The starting design was an 89-residue helical minibinder that sat against its target, a cyclophilin-like domain-containing protein, with its second and third helices. All structures and binding effects described here were computed, not observed in experiments.

Target sequence: MSFTKFLTPVAALCVAASMACAQETKGDSMIPITVTAGETVLTATLDDTPAGRDFAALMPLELTLRDYHGIEKIADLPRKLDTTGAPRAYEPKTGDITLYAPWGNLAIFYKPFANSPGLVRLGAFDGSLEALMSNPTVRFERAE

Starting binder sequence: DDEELEKIVSAAKKLIEEHKEVPKSDGSDSEIEEDMYEHINVLRAFQFYYMELAKDNPNSPRKIQVKELLDELEKLDKLWQELAKRRQQ

In silico complex, binder last:
Amino acid sequence: MSFTKFLTPVAALCVAASMACAQETKGDSMIPITVTAGETVLTATLDDTPAGRDFAALMPLELTLRDYHGIEKIADLPRKLDTTGAPRAYEPKTGDITLYAPWGNLAIFYKPFANSPGLVRLGAFDGSLEALMSNPTVRFERAE
Amino acid sequence: DDEELEKIVSAAKKLIEEHKEVPKSDGSDSEIEEDMYEHINVLRAFQFYYMELAKDNPNSPRKIQVKELLDELEKLDKLWQELAKRRQQ
């Protein structure tokens, strides 16, 4: 990454070791979470955006998912999320965790769909989300 | 803008008229899926526009028209959701 080259002189980062560590752990990375579905613990990664951080701030969070048209699993959230800076639309892919801003609900896609106005990406599951198909009640928690 | 809105309004009216009485359920799986995706696209565009109107404290006549069409689209969405459930079983 171009910015990483900017910061790579070893001498400059000795004093900034705490800054470089804080920067790497704080801003450019993602927010790891777990999603427990029945006896299966899935992992997912949230974007470090206002919406992603705001979703993480709701955790621990238990939701009962319902199906929407055979494309996504949805659930209401206890409050609206901060979508500051989010693009106006998003094209979801299988595994994406999103917010549908007009109604404020969570939408987890298990099929791709066309570019959708009002859809805001929050993050994505790291692997298979098959456990969500048979376990509608799920628990979201921050990973360490 | 007004031009984008008019396209969405036209699409909404067409969709409502085509499915006014009964959702199209006698086609092939691929035809039904295409119609459902079109419905979802139109519904989402309309819901997003309505949300934007609520933020900007919009003009009353536009709000009434958009709300009426949105209510019709949401009724259709329930019918499509029921069809989707039956086809998954």

Binder helix 2 ran across several target loops and strands. Its Tyr37, Ile40 and Asn41 gathered around target Phe113, Arg44 paired with target Glu72, and Gln47, Phe48 and Met51 covered the region around target Tyr100, Trp103 and Pro117. Helix 3 faced target Tyr68 and His69, chiefly through Asp77, Gln81 and Ala84. Every change below was made in the binder and compared with the working design, the best one up to that point.

The first variant, Tyr37Ile/Arg44Phe/Gln47Met, altered helix 2. Tyr37 had packed against target Ile71 and Phe113, Arg44 had formed a salt bridge with target Glu72 and a hydrogen bond to the Tyr100 backbone, and Gln47 had hydrogen-bonded to target Tyr100 and Trp103. Adding these changes was predicted to make binding much weaker, and no reliable pose emerged. Replacing polar partners with hydrophobic groups may have left target Glu72 uncompensated, although no single change could be blamed.

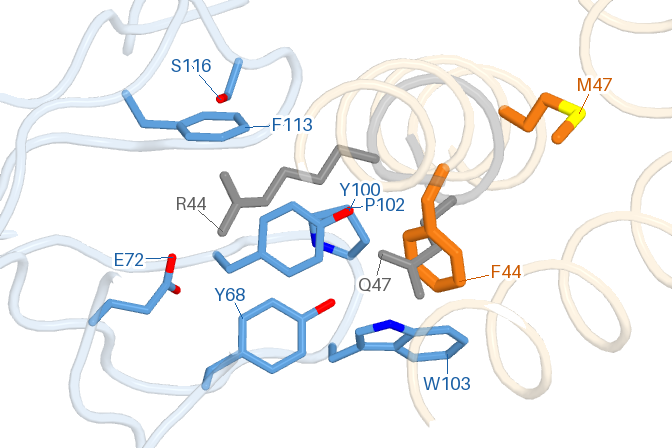
Arg44Phe and Gln47Met are overlaid on the earlier pose near target Glu72, Tyr100 and Trp103, with old side chains gray, new ones orange and target residues blue. Each close-up shows one of several predicted models, with close polar atoms joined by dashes; the text goes by what most predictions agree on, which may be fewer bonds.

Ala84Glu replaced a small helix 3 residue that rested on target His69. With this change, the modelled complex seemed more tightly bound, and the variant became the working design. Glu84 both packed against His69 and hydrogen-bonded to it, as a long carboxylate side chain can with an imidazole. Elsewhere, binder Glu52 gained a salt bridge with target Arg88, while binder Gln81 lost its hydrogen bonds to target Asp67 and His69. The new interactions apparently outweighed those lost.

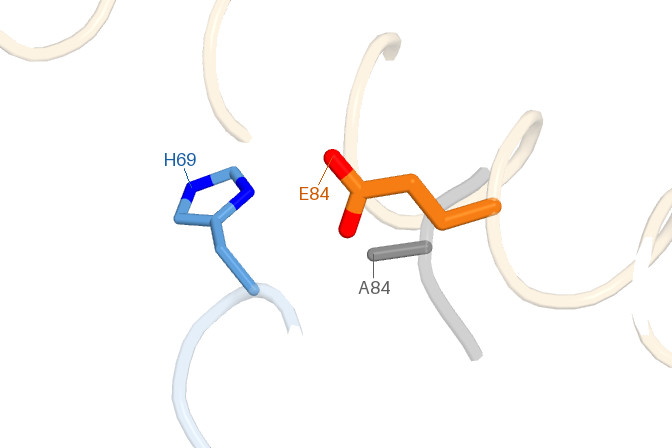
Ala84Glu is shown with target His69.

Asp77Ser shortened a helix 3 residue that hydrogen-bonded to target Tyr68 and His69 and packed on Tyr68. Introducing it gave a steep decline in predicted binding, with no dependable placement of the binder. Serine is shorter and uncharged, and probably could not replace the carboxylate in holding these neighboring target residues.

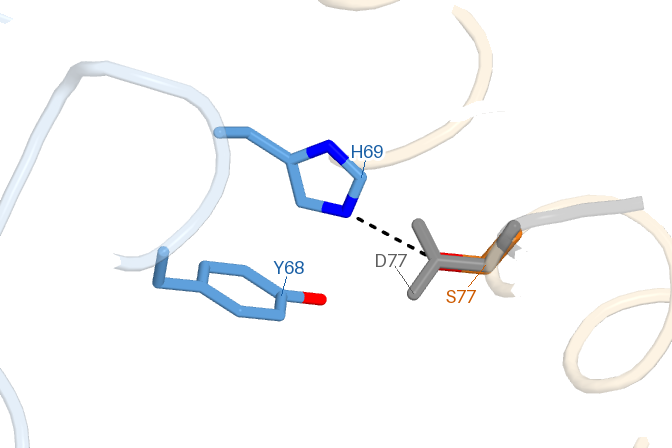
Asp77Ser is shown beside target Tyr68 and His69.

Phe48Asn changed the helix 2 ring that lay against target Arg88, Pro102, Pro117 and Gly118. This change was expected to weaken binding greatly, and the pose became uncertain. Proline rings and glycine backbone offer good surfaces for an aromatic face, which a small polar amide would likely cover poorly.

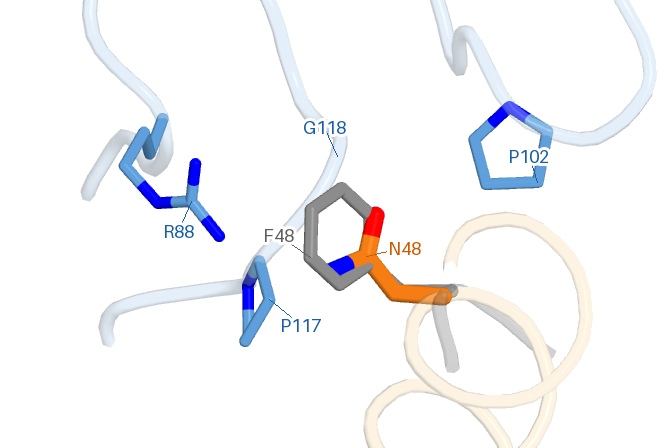
Phe48Asn is shown among target Arg88, Pro102, Pro117 and Gly118.

Glu84Ser altered the glutamate that packed on and hydrogen-bonded to target His69. With serine there, the computed complex seemed more loosely bound. Ser84 only grazed target His69 and Gly70, and a hydrogen bond gained between binder Gln88 and target Asp67 did not compensate. Serine was probably too short to engage the histidine.

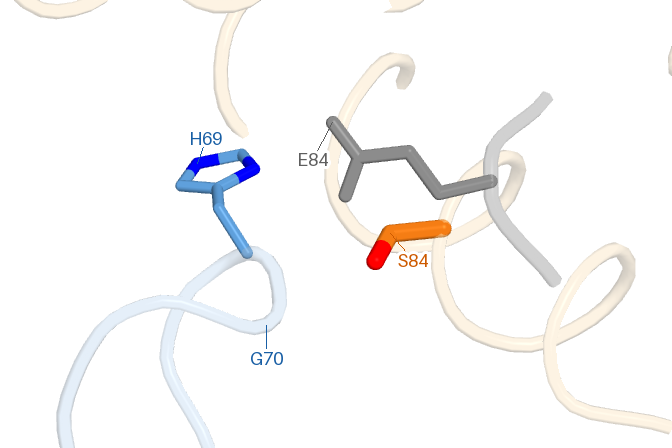
Glu84Ser is shown near target His69 and Gly70.

Glu52Asp shortened the helix 2 acid that paired with target Arg88. Its introduction brought a decline in predicted binding. Asp52 still formed the salt bridge, so the contacts did not explain the result. Aspartate's poorer fit to helical structure may have contributed, and the working design kept glutamate.

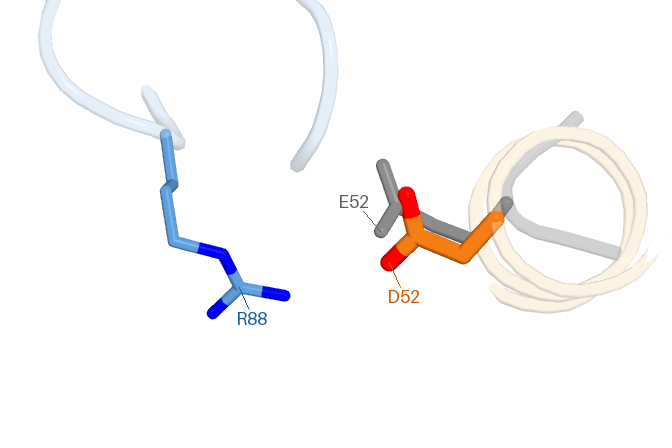
Glu52Asp is shown with target Arg88.

Ile40Val/Asn41Ala/Arg44Lys modified the middle of helix 2. Ile40 had packed on target His69 and Phe113, Asn41 on Phe113, and Arg44 had engaged target Glu72 and Tyr100. Adding these changes was predicted to tighten binding, and all were carried forward. Val40 and Ala41 preserved the packing, while Lys44 kept the salt bridge and backbone hydrogen bond and also lay against Phe113. Binder Met36 and Ala45 gained contact with target Ile71 and Pro117, respectively, though Met51 left target Ala101. Slimmer side chains may have let the helix settle closer, but their individual contributions were unresolved.

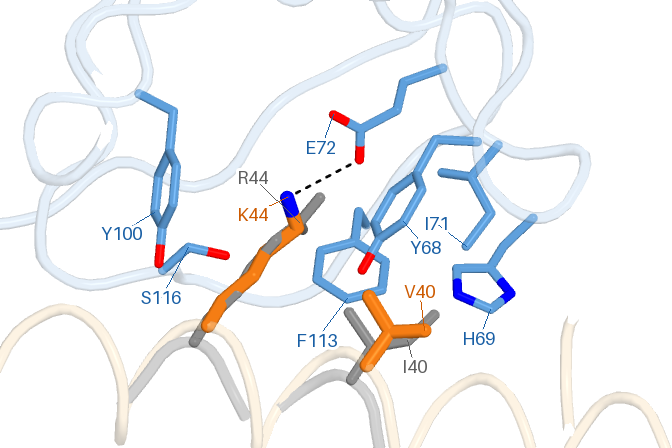
Arg44Lys and Ile40Val are shown near target His69, Glu72, Tyr100 and Phe113.

Tyr37Gln/Val40Gly/Glu84Gln involved both contacting helices. Tyr37 had touched target Ile71 and Phe113, while Val40 touched His69 and Phe113, and Glu84 bonded to His69. With these changes, the modelled complex seemed far more loosely bound and had no trustworthy pose. Loss of hydrophobic cover around Phe113, a helix-destabilizing glycine and removal of the charge near His69 were all plausible causes.

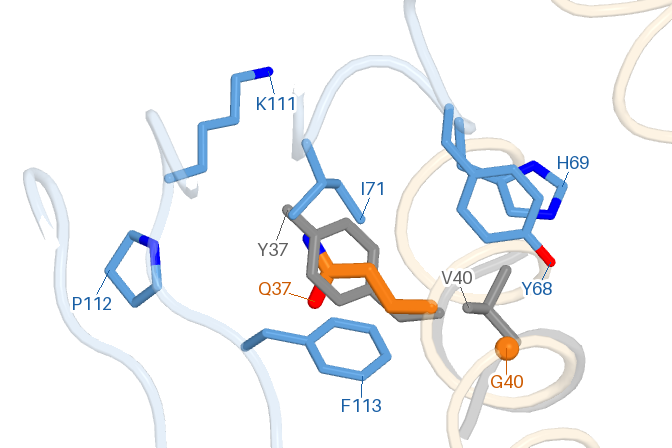
Tyr37Gln and Val40Gly are shown near target His69, Ile71 and Phe113.

Ile8Leu exchanged a helix 1 residue that made no persistent contact with the target. Introducing it produced essentially no shift in predicted binding. Leu8 also stayed out of the interface, as expected for a conservative swap in this helix, and the change was not retained.

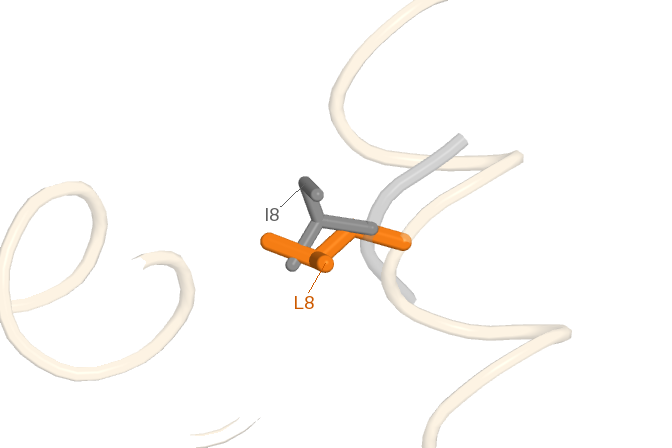
Ile8Leu is shown with no target residue close enough to draw.

Ala45Phe/Gln47Tyr/Phe48Tyr enlarged a cluster of helix 2 residues. Ala45 had packed on target Pro117, Gln47 had hydrogen-bonded to target Tyr100 and Trp103, and Phe48 had covered the patch around target Pro102 and Pro117. Adding these changes was predicted to weaken binding sharply, leaving no convincing pose. The added rings and hydroxyl groups may have crowded a closely fitted surface, although none was tested alone.

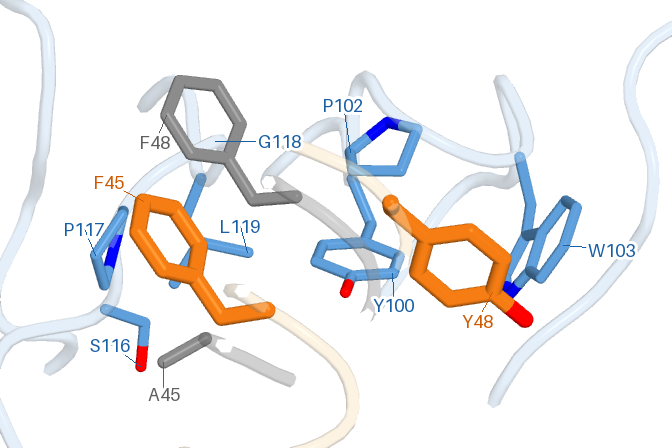
Phe48Tyr and Ala45Phe are overlaid on the earlier pose near target Pro102, Pro117 and Gly118.

Glu4Val/Met51Trp/Gln81Leu spanned all three helices. Glu4 had no steady partner, Met51 packed on target Pro102, and Gln81 on target His69. With these changes, the computed complex seemed about as tightly bound, and they were not kept. Val4 remained outside the interface, Trp51 added contact with target Ala101, and Leu81 with target Tyr68, but binder Ala45 lost its packing on target Pro117. Gains and losses may have cancelled.

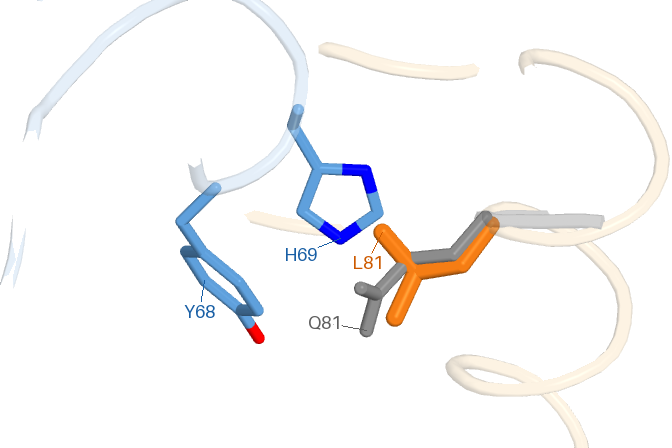
Gln81Leu is shown near target Tyr68 and His69, with the old binder overlaid on the new pose.

Ala41Gly/Gln47Lys/Gln81Lys replaced residues that had contacted target Phe113, Tyr100 and Trp103, and His69, respectively. Introducing them gave no clear shift in predicted binding, and the working design stood. Gly41 scarcely reached Phe113. Lys47 packed on Tyr100 and Trp103 without the glutamine's hydrogen bonds, and Lys81 packed on target Tyr68 and His69. Lysine's long hydrocarbon stem can lie against aromatic rings, which perhaps offset the lost interactions.

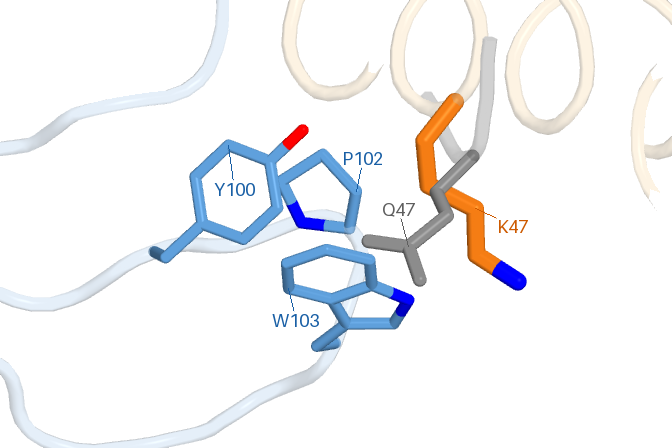
Gln47Lys is shown beside target Tyr100, Pro102 and Trp103.

Glu84Asp kept the charge of the residue that bonded to and packed on target His69 but removed a methylene group. This change was expected to make binding weaker. Asp84 retained the hydrogen bond and lost the packing. Together with the alanine and serine results, this suggested that the position benefited from both length and a polar tip.

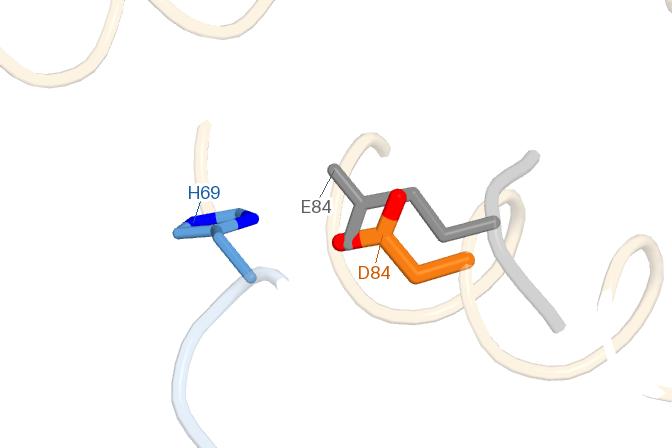
Glu84Asp is shown with target His69.

Glu33Gln/Ala41Trp/Asp77Gln altered binder residues that had formed a salt bridge with target Lys111, packing with target Phe113, and hydrogen bonds with target Tyr68 and His69, respectively. With these changes, the modelled complex seemed much more loosely bound, and its arrangement was uncertain. Tryptophan may have been too bulky beside Phe113. Removing the Asp77 carboxylate, as in Asp77Ser, could also have accounted for the result.

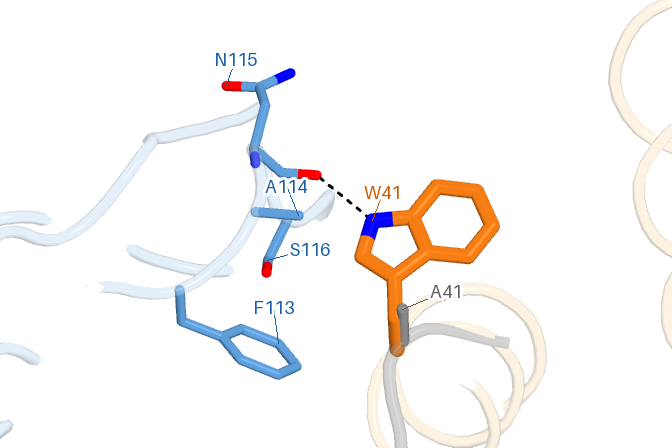
Ala41Trp is shown near target Phe113, Ala114, Asn115 and Ser116.

Val40Leu/Ala41Val/Trp80Ala enlarged the helix 2 residues packed on target Phe113 and removed a helix 3 ring that only brushed target His69. Introducing these changes caused a large decline in predicted binding. Leu40 and Val41 still touched Phe113, Leu40 reached target Tyr68, and binder Tyr37 gained a hydrogen bond to the target Ala114 backbone. However, binder Met36 lost target His69 and Ile71, and Tyr37 also left Ile71. The extra bulk may have displaced helix 2, or losing Trp80 may have loosened the binder's own packing.

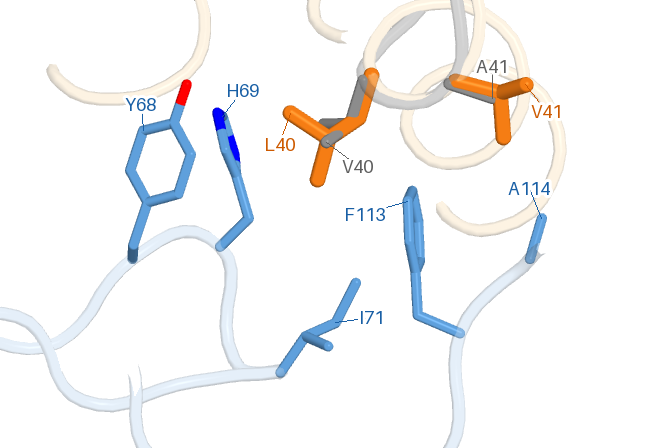
Val40Leu and Ala41Val are shown near target His69, Ile71 and Phe113, with the old binder overlaid on the new pose.

Met36Ile/Leu43Lys/Gln81Glu changed residues around target Tyr68 and His69. Met36 had packed on His69 and Ile71, Leu43 had lightly touched Tyr68 and Tyr100, and Gln81 had rested on His69. Adding these changes was predicted to leave binding about the same, and they were not adopted. Lys43 hydrogen-bonded to Tyr68 and binder Val40 packed against it, but Ile36 lost Ile71 and Glu81 made only glancing contacts. The exchange appeared roughly even.

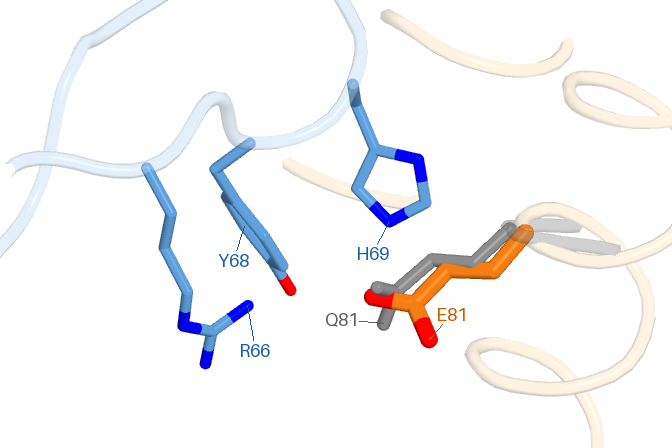
Gln81Glu is shown near target Arg66, Tyr68 and His69, with the old binder overlaid on the new pose.

Lys55Ala/Glu72Gln/Gln81Leu combined changes at binder Lys55 and binder Glu72, neither of which steadily touched the target, with replacement of the glutamine on target His69. With these changes, the computed complex seemed more tightly bound, and the variant became the working design. Ala55 and Gln72 stayed out of contact, while Leu81 packed on both target Tyr68 and His69, rings that suit a hydrophobic partner. Leu81 had also appeared in an earlier variant with no net gain, so it could not be credited alone.

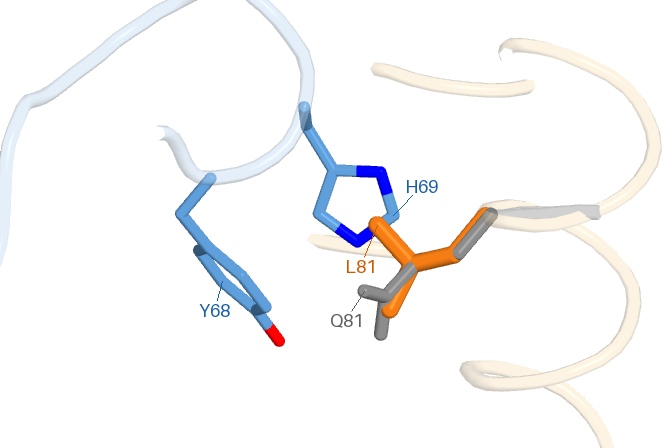
Gln81Leu is shown with target Tyr68 and His69.

Val9Ile/Met36Ala/Gln47Ala altered a noncontacting helix 1 residue, the methionine on target His69 and Ile71, and the glutamine bonded to target Tyr100 and Trp103. Introducing these changes brought a decline in predicted binding, and they were discarded. Ile9 made no steady contact, Ala36 barely reached His69, and Ala47 kept only packing on Trp103. Binder Tyr37 traded target Ile71 for Ala114, and Val40 gained target Tyr68, while Lys44 lost target Phe113. The alanines probably left too much target surface uncovered.

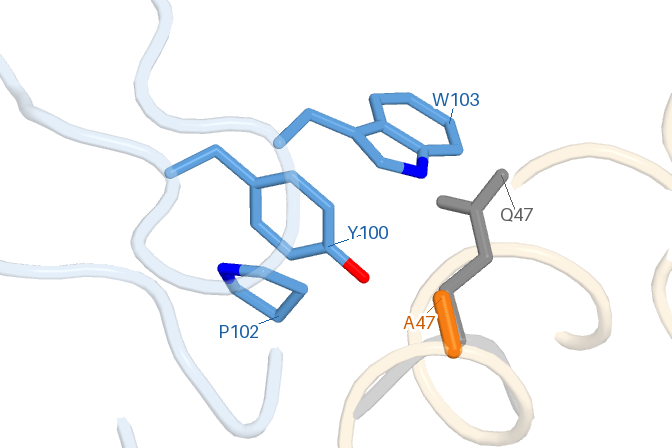
Gln47Ala is shown beside target Tyr100, Pro102 and Trp103.

The best design overall carried Ile40Val/Asn41Ala/Arg44Lys/Lys55Ala/Glu72Gln/Gln81Leu/Ala84Glu. It was predicted to bind far better than the starting design, with a confidently modelled interface.

Final binder sequence: DDEELEKIVSAAKKLIEEHKEVPKSDGSDSEIEEDMYEHVAVLKAFQFYYMELAADNPNSPRKIQVKELLDQLEKLDKLWLELEKRRQQ

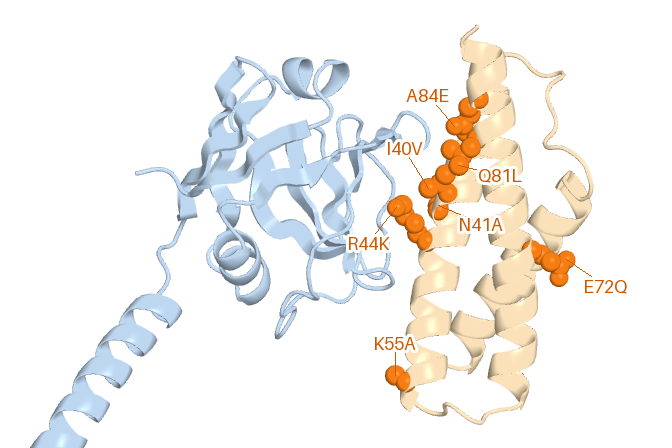
The whole final complex is shown with the target pale blue, the binder pale orange and side chains that differ from the start as orange spheres.

Overall, the predictions favored a closely fitted helix 2 supported by polar contacts from helix 3. Single changes gave the clearest evidence, favoring aromatic Phe48 against the target's Pro102 and Pro117, Asp77 at target Tyr68 and His69, and full-length glutamates at binder positions 84 and 52, facing target His69 and Arg88. Smaller replacements at each of these positions weakened predicted binding.

Combined changes suggested hydrophobic cover from Met36 and Tyr37 around target Ile71, compact residues at positions 40, 41 and 45 beside target Phe113 and Pro117, and a positive side chain at position 44 for target Glu72. Position 47 appeared to suit glutamine or lysine, long enough to reach both target Tyr100 and Trp103, while positions 51 and 81 were more permissive. The predictions argued against crowding the middle of helix 2, stripping its hydrophobic cover, or removing the charged groups that met the target's polar residues.